Designing a nanobody against FAD assembly factor SdhE

The target was FAD assembly factor SdhE from Stappiaceae.

Target sequence: MHMPFPFDRNAYHHEHERPRNERLVFLRSEAERLQLVDMWEMILTADYQVSDIEKLDYERREEFLDVIELLVKAFDA

Starting nanobody, numbered sequentially along the chain: QVQLVESGGGLVQPRGSLRLSCAASGFTIGKAYVSWYRQAPGKEREMVSTILVVIDTTNYSDSVKGRFTISRDNAKNTVYLHMNSLKPEDTAVYYCNAFFNNRRPWGQGTQVTVSS

Predicted structure:
Amino acid sequence: MHMPFPFDRNAYHHEHERPRNERLVFLRSEAERLQLVDMWEMILTADYQVSDIEKLDYERREEFLDVIELLVKAFDA
Amino acid sequence: QVQLVESGGGLVQPRGSLRLSCAASGFTIGKAYVSWYRQAPGKEREMVSTILVVIDTTNYSDSVKGRFTISRDNAKNTVYLHMNSLKPEDTAVYYCNAFFNNRRPWGQGTQVTVSS
Repeated sequence: MHMPFPFDRNAYHHEHERPRNERLVFLRSEAERLQLVDMWEMILTADYQVSDIEKLDYERREEFLDVIELLVKAFDA
Repeated sequence: QVQLVESGGGLVQPRGSLRLSCAASGFTIGKAYVSWYRQAPGKEREMVSTILVVIDTTNYSDSVKGRFTISRDNAKNTVYLHMNSLKPEDTAVYYCNAFFNNRRPWGQGTQVTVSS
């Protein structure tokens, strides 16, 4: 079975414009699925002292996401 | 019933040490996010230290880094705050809080007084 329809040039442009925060989107979705959103927000505000992950620079954001990833794996077991 | 009980507070001289305990009952701390907060008279409550028990990740406020250490003993279902090099500015009621299973219990607090 093959894909049922081709893309036009506009669809091609969307395929080349990947979201820059694919990791963030995925881990947020996993946190939501595992009912960890309140814990996400508490870690962010207490440990990282921001109310919005977008206020973290790249290095601090990746550290936070590393913590979240470990947490997700521990709760998903 | 879910409960946290703080203990270990008291009167201590400057540069002294204390160990606070936060004993949990009605749940296990193994997957909890446990925090110590403190509140001095006339001031807002502030975060002191946190531990994400399941992955053993700890954090500290700038005011206590290098002087305080958070730890846990899962067998005793207890989190500790080891306080060293105490200063009069550390005088406060210390509260522990845990988040687990969409519950966020608080203890009633333990007084720490560092004499001047």

All structures and binding effects described here came from computation and, however plausible, are predictions rather than measurements.

Step 1. Y33W+N59Y+R104M changed the starting nanobody, the first template, in all three CDRs. Its Tyr33 (CDR1) lay against target Met39, Met42 and Ile43 and hydrogen-bonded to Asp47, while binder Asn59 (CDR2) touched Asp47 and binder Arg104 (CDR3) touched Met42. The variant was a far poorer predicted binder and was dropped. It could not be placed reliably on the target, and no single change could be blamed.

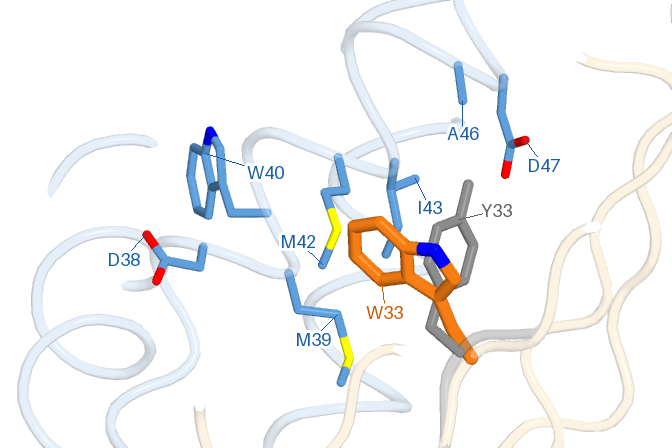
Y33W overlaid on the template's pose near target Met39, Met42, Ile43 and Asp47, with the old side chain gray, the new one orange and target residues blue. These views use one predicted model apiece and draw its polar contacts as dashes; only those that persist from model to model count as bonds in the text.

Step 2. T57Y replaced a CDR2 threonine that only grazed target Val67. Predicted affinity was essentially unchanged, and the template stayed. Tyr57 rested against Val67 and hydrogen-bonded to target Tyr48, but these added contacts brought no evident benefit.

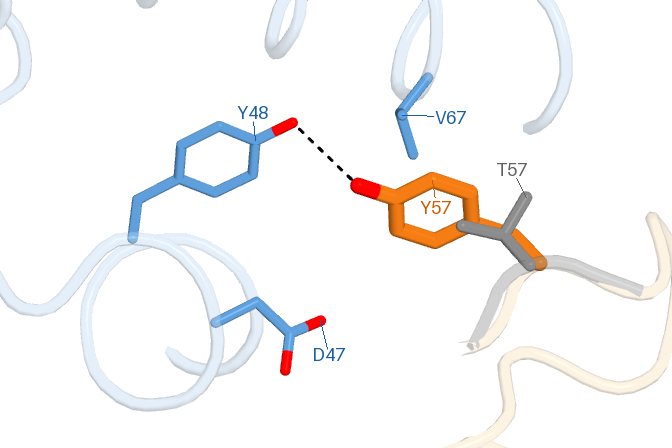
T57Y with target Asp47, Tyr48 and Val67.

Step 3. T57N put a small amide in place of the same threonine at the edge of target Val67. This change was computed to be favorable and entered the template. Asn57 made fuller contact with Val67, and binder Tyr33 now leaned on target Asp47 as well as hydrogen-bonding to it, suggesting a snugger overall fit.

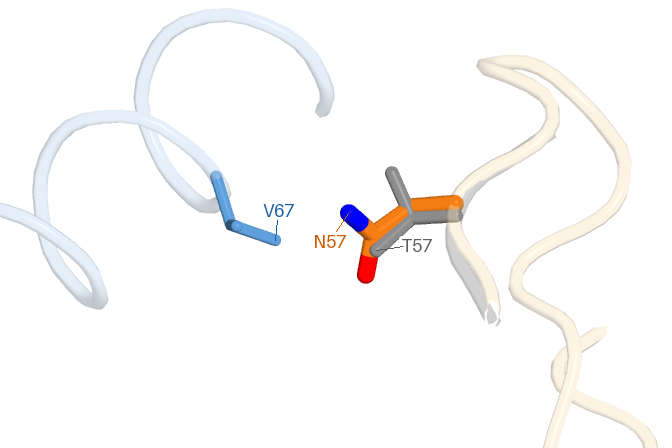
T57N with target Val67.

Step 4. N101G removed a CDR3 side chain that had no lasting contact with the target. The variant underperformed in silico and was set aside. Gly101 made no lasting contact either, so the interface offered no explanation. Glycine may have loosened the loop in this setting.

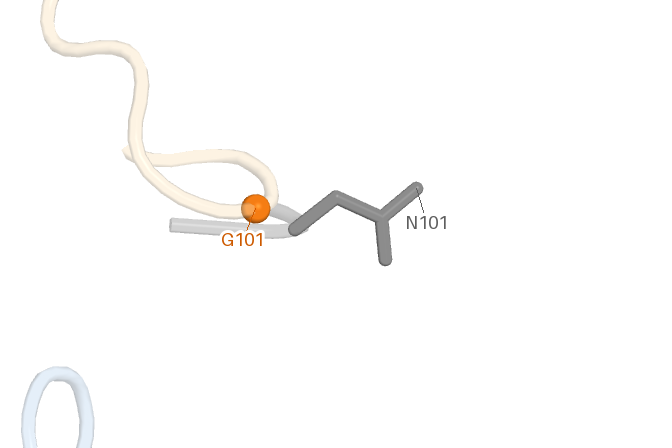
N101G, with no target residue near enough to be drawn.

Step 5. F99G removed the CDR3 ring that lay across target Asp38, Met39 and Met42. The change was predicted to be tolerated, with no real gain, and was not kept. Gly99 only brushed the methionines, but binder Asn102 reached target Gln35 and hydrogen-bonded to the Asp38 backbone, and the backbone of binder Arg103 bonded to Asp38. These new loop contacts probably offset the missing ring.

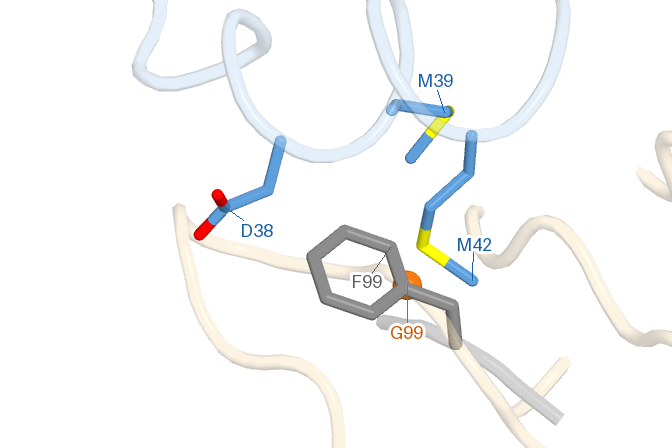
F99G with target Asp38, Met39 and Met42.

Step 6. K31I replaced a CDR1 lysine that rested against target Phe75. Predicted affinity was much lower, so Lys31 stayed. Ile31 still touched Phe75, leaving the loss unexplained by contacts. A flexible chain with a charged tip may suit this spot better than a branched hydrocarbon.

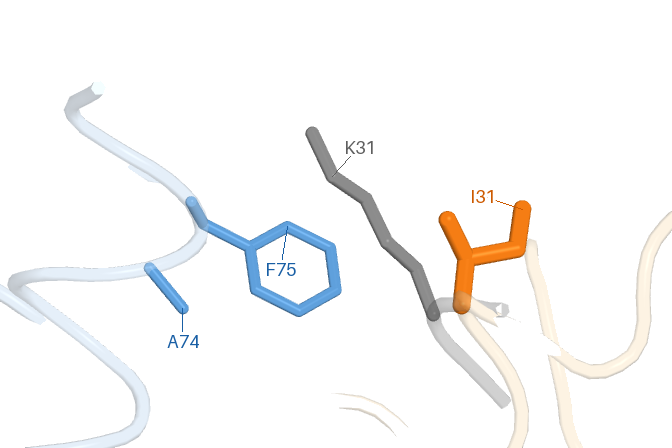
K31I with target Ala74 and Phe75.

Step 7. Y33F removed the hydroxyl from the binder ring that touched target Met39, Met42, Ile43 and Asp47 and hydrogen-bonded to the last. The variant was a better predicted binder and became the template. Phe33 gave up the hydrogen bond and Met39, kept the other contacts and reached target Ala46. This largely nonpolar helical surface seemed to prefer a plain ring, perhaps because burying a hydroxyl cost more than its bond repaid.

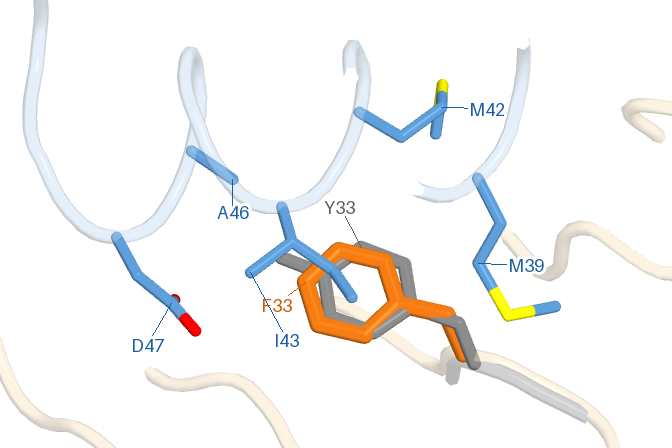
Y33F with target Met39, Met42, Ile43, Ala46 and Asp47.

Step 8. F33Y+N57R+N101G altered binder Phe33, which covered target Met42, Ile43, Ala46 and Asp47, binder Asn57 beside target Val67, and binder Asn101, which lacked a steady partner. The combination was computed to be unfavorable and was discarded. Tyr33 regained its hydrogen bond to Asp47, Arg57 kept Val67 and formed a salt bridge with target Glu63, and Gly101 stayed clear of the target. Extra polar bonds were evidently not enough, though the cost could not be assigned to one change.

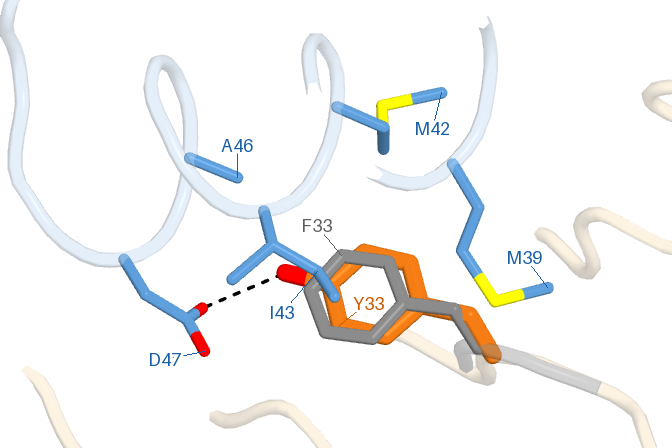
F33Y with target Met39, Met42, Ile43, Ala46 and Asp47.

Step 9. N57R alone replaced the binder asparagine next to target Val67. Predicted affinity was lower, and the template kept Asn57. Arg57 again touched Val67 and paired with target Glu63. In this arrangement, the salt bridge may not have repaid the cost of immobilizing a long, well-hydrated side chain.

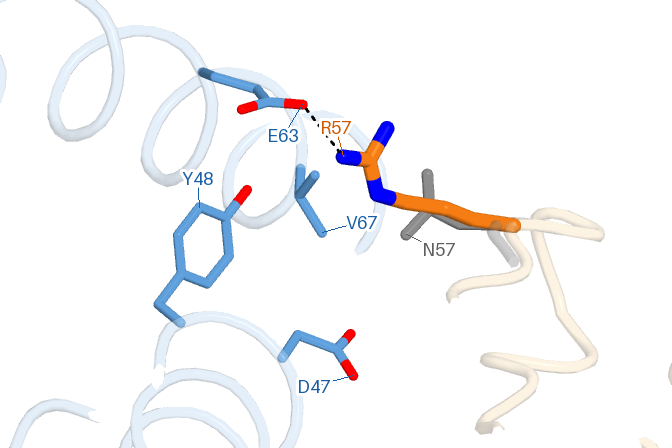
N57R with target Asp47, Tyr48, Glu63 and Val67.

Step 10. F33L+L52S+I55L changed three hydrophobic binder residues. Phe33 covered target Met42, Ile43, Ala46 and Asp47, while in CDR2, Leu52 touched target Ile43 and Leu71 and Ile55 touched target Leu70. The set was predicted to be severely damaging and was rejected. No dependable binding arrangement emerged, plausibly because too much nonpolar contact was disturbed at once.

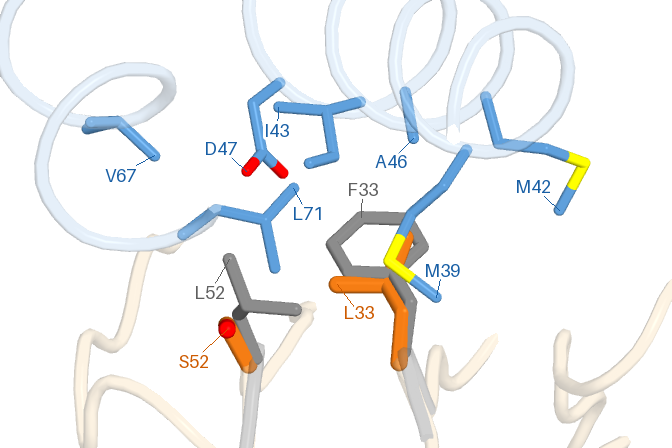
F33L and L52S overlaid on the template's pose near target Met42, Ile43, Ala46 and Leu71.

Step 11. F33L by itself replaced the binder ring spanning target Met42, Ile43, Ala46 and Asp47. The variant greatly underperformed in silico, and Phe33 remained. Leu33 touched only target Met39 and Met42. Hydrophobicity alone seemed insufficient, as the smaller side chain no longer reached along the helix.

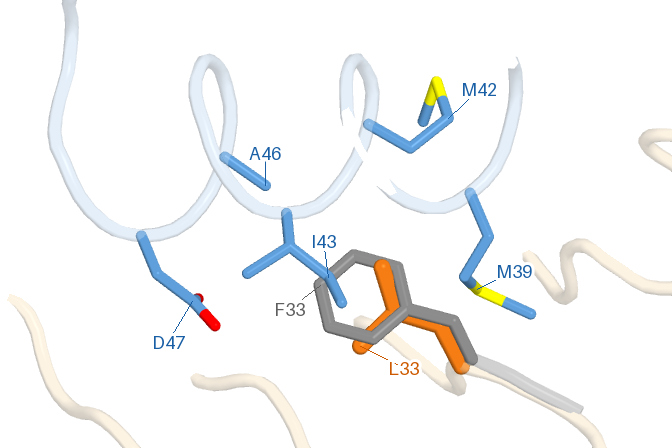
F33L with target Met39, Met42, Ile43, Ala46 and Asp47.

Step 12. V54I+N57R+N101G changed binder Val54 (CDR2), which touched target Ala74, binder Asn57 beside target Val67, and the unengaged binder Asn101. Predicted affinity was higher, and all three changes entered the template. Ile54 settled against target Leu70 and Leu71. Arg57 lay against target Asp47 and Tyr48, hydrogen-bonded to Tyr48 and formed salt bridges with both Asp47 and Glu63. Gly101 skimmed the target around Gln35, Met39 and Phe75. Binder Lys31 gained a hydrogen bond to the target Ala74 backbone, and binder Asn102 a backbone-to-backbone bond with Gln35, while binder Thr50 released Asp47 and binder Leu52 released Leu71. Since N57R and N101G had each been unfavorable alone, the changes probably cooperated in reseating the loops. V54I was never tested separately.

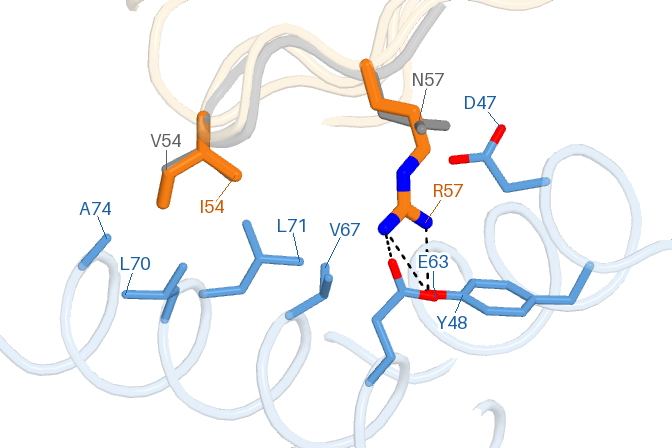
N57R and V54I, with the old binder overlaid on the new pose, near target Asp47, Tyr48, Glu63, Leu70 and Leu71.

Step 13. F33L was applied to the new template, where binder Phe33 touched target Met42, Ile43 and Ala46. The result was a poorer predicted binder and was not retained. Leu33 held Met42 and Ile43 but missed Ala46, again suggesting that the ring's reach mattered.

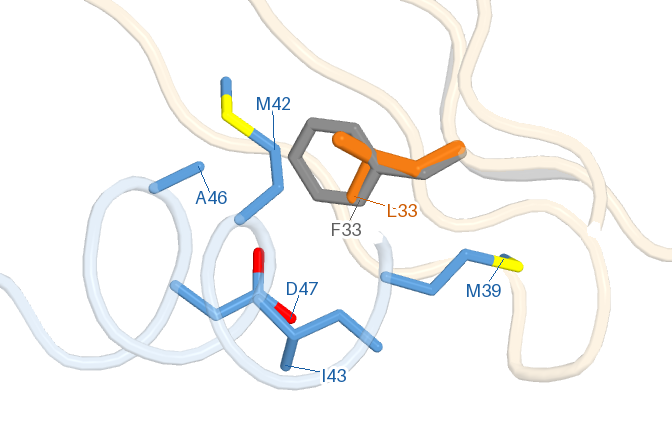
F33L with target Met42, Ile43 and Ala46.

Step 14. F99W enlarged the binder ring lying on target Asp38, Met39 and Met42. This was computed to be unfavorable, so Phe99 stayed. Trp99 lost Met39, and binder Phe33 lost target Ile43. The bulkier indole may have disturbed how both rings sat on the helix.

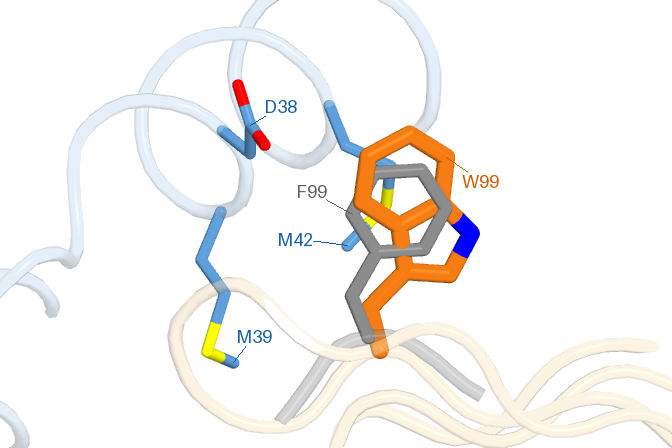
F99W with target Asp38, Met39 and Met42.

Step 15. F100N exchanged a CDR3 ring in contact with target Phe75 for a small polar group. Predicted affinity was far lower, and the change was dropped. Asn100 found no stable partner, binder Lys31 lost target Ala74, and binder Ile54 lost target Leu70. Contacts gained elsewhere, including binder Thr50 with target Asp47, did not compensate. The aromatic pairing probably anchored this side of the interface.

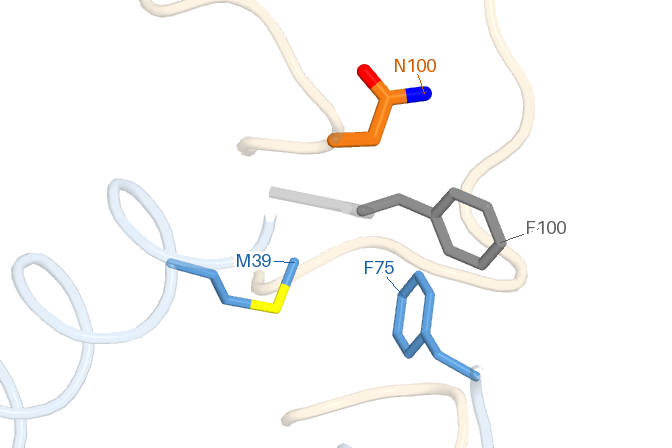
F100N with target Met39 and Phe75.

Step 16. I55F enlarged a CDR2 residue that only lightly touched target Val67 and Leu70. The change was predicted to be strongly damaging and was left out. Phe55 pressed more fully against both, but binder Ile54 lost target Leu71 and binder Arg57 no longer lay against target Asp47. The ring apparently improved its own contacts at its neighbors' expense.

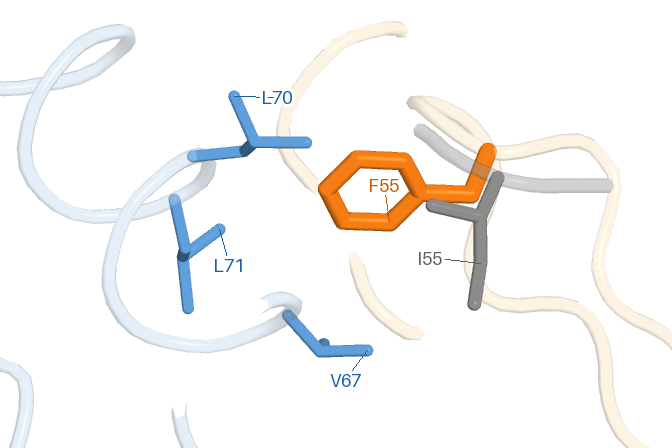
I55F with target Val67, Leu70 and Leu71.

Step 17. N59Y replaced the CDR2 asparagine that hydrogen-bonded to target Asp47. The variant underperformed in silico by a wide margin, and Asn59 remained. Tyr59 kept a bond to Asp47 and spread over target Met42, Ile43 and Ala46, but the nanobody shifted and its Lys31 lost target Ala74 and Phe75. The new ring probably crowded the patch already occupied by binder Phe33.

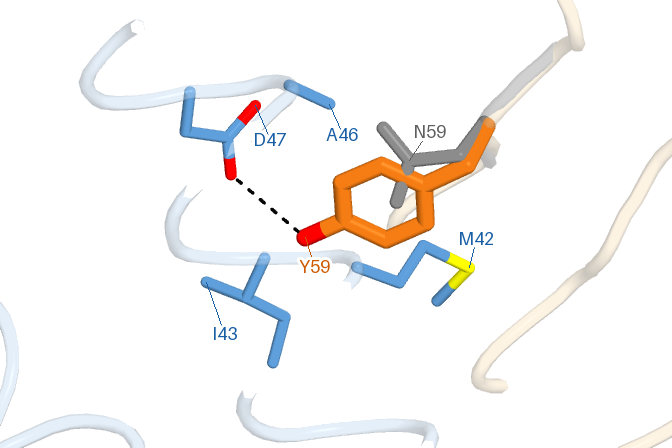
N59Y, with the old binder overlaid on the new pose, near target Met42, Ile43, Ala46 and Asp47.

Step 18. F99R put a positive charge in place of the binder ring on target Asp38, Met39 and Met42. The variant was a much poorer predicted binder and was discarded. Its placement was too uncertain to read contacts from. Despite the nearby aspartate, a bulky charged group may have been ill suited to the methionines.

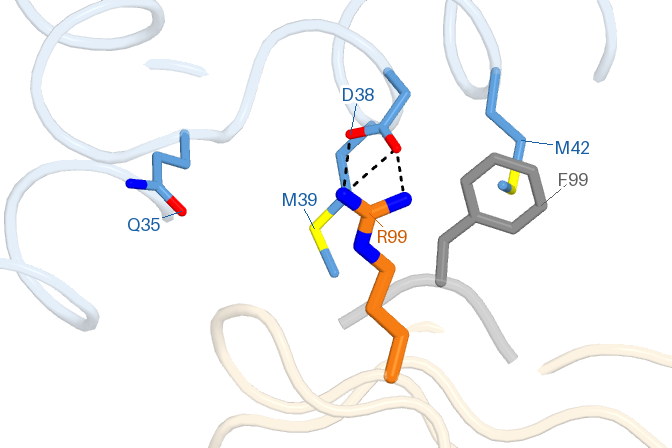
F99R with target Gln35, Asp38, Met39 and Met42.

The best design was the template from step 12, carrying Y33F+V54I+T57R+N101G relative to the start. It was a far better predicted binder than the starting nanobody, and its interface was modelled with confidence.

Final sequence: QVQLVESGGGLVQPRGSLRLSCAASGFTIGKAFVSWYRQAPGKEREMVSTILVIIDRTNYSDSVKGRFTISRDNAKNTVYLHMNSLKPEDTAVYYCNAFFGNRRPWGQGTQVTVSS

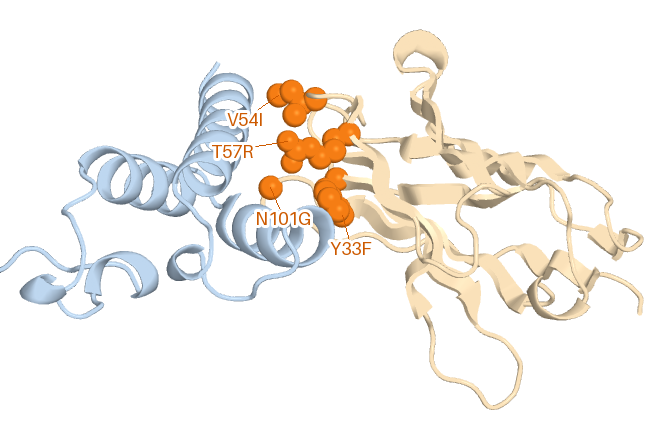
The final complex, with the target pale blue, the binder pale orange and side chains that differ from the start as orange spheres.

Overall, the predictions favored well-fitted hydrophobic side chains on the target's helices. Target Met42, Ile43 and Ala46 were best served by phenylalanine at binder position 33, ahead of tyrosine or leucine, with binder Leu52 also touching Ile43. Binder Phe99 suited target Met39 and Met42, although glycine was tolerated in an earlier template. Target Ala74 and Phe75 favored the binder's Lys31 and aromatic Phe100, and target Leu70 and Leu71 accommodated binder Ile54.

Polar groups completed the modelled interface. Binder Arg57 engaged target Asp47, Tyr48 and Glu63, but was favored only together with Ile54 and Gly101. The small binder Asn59 bonded to Asp47, binder Asn102 to target Gln35, and binder Arg104 formed a salt bridge with target Asp38.

The predictions argued against isoleucine at binder position 31, shrinking the rings at 33 or 100, adding aromatic bulk at 55 or 59, and tryptophan or arginine at 99. A new contact was no guarantee of higher predicted affinity, especially when it displaced existing ones.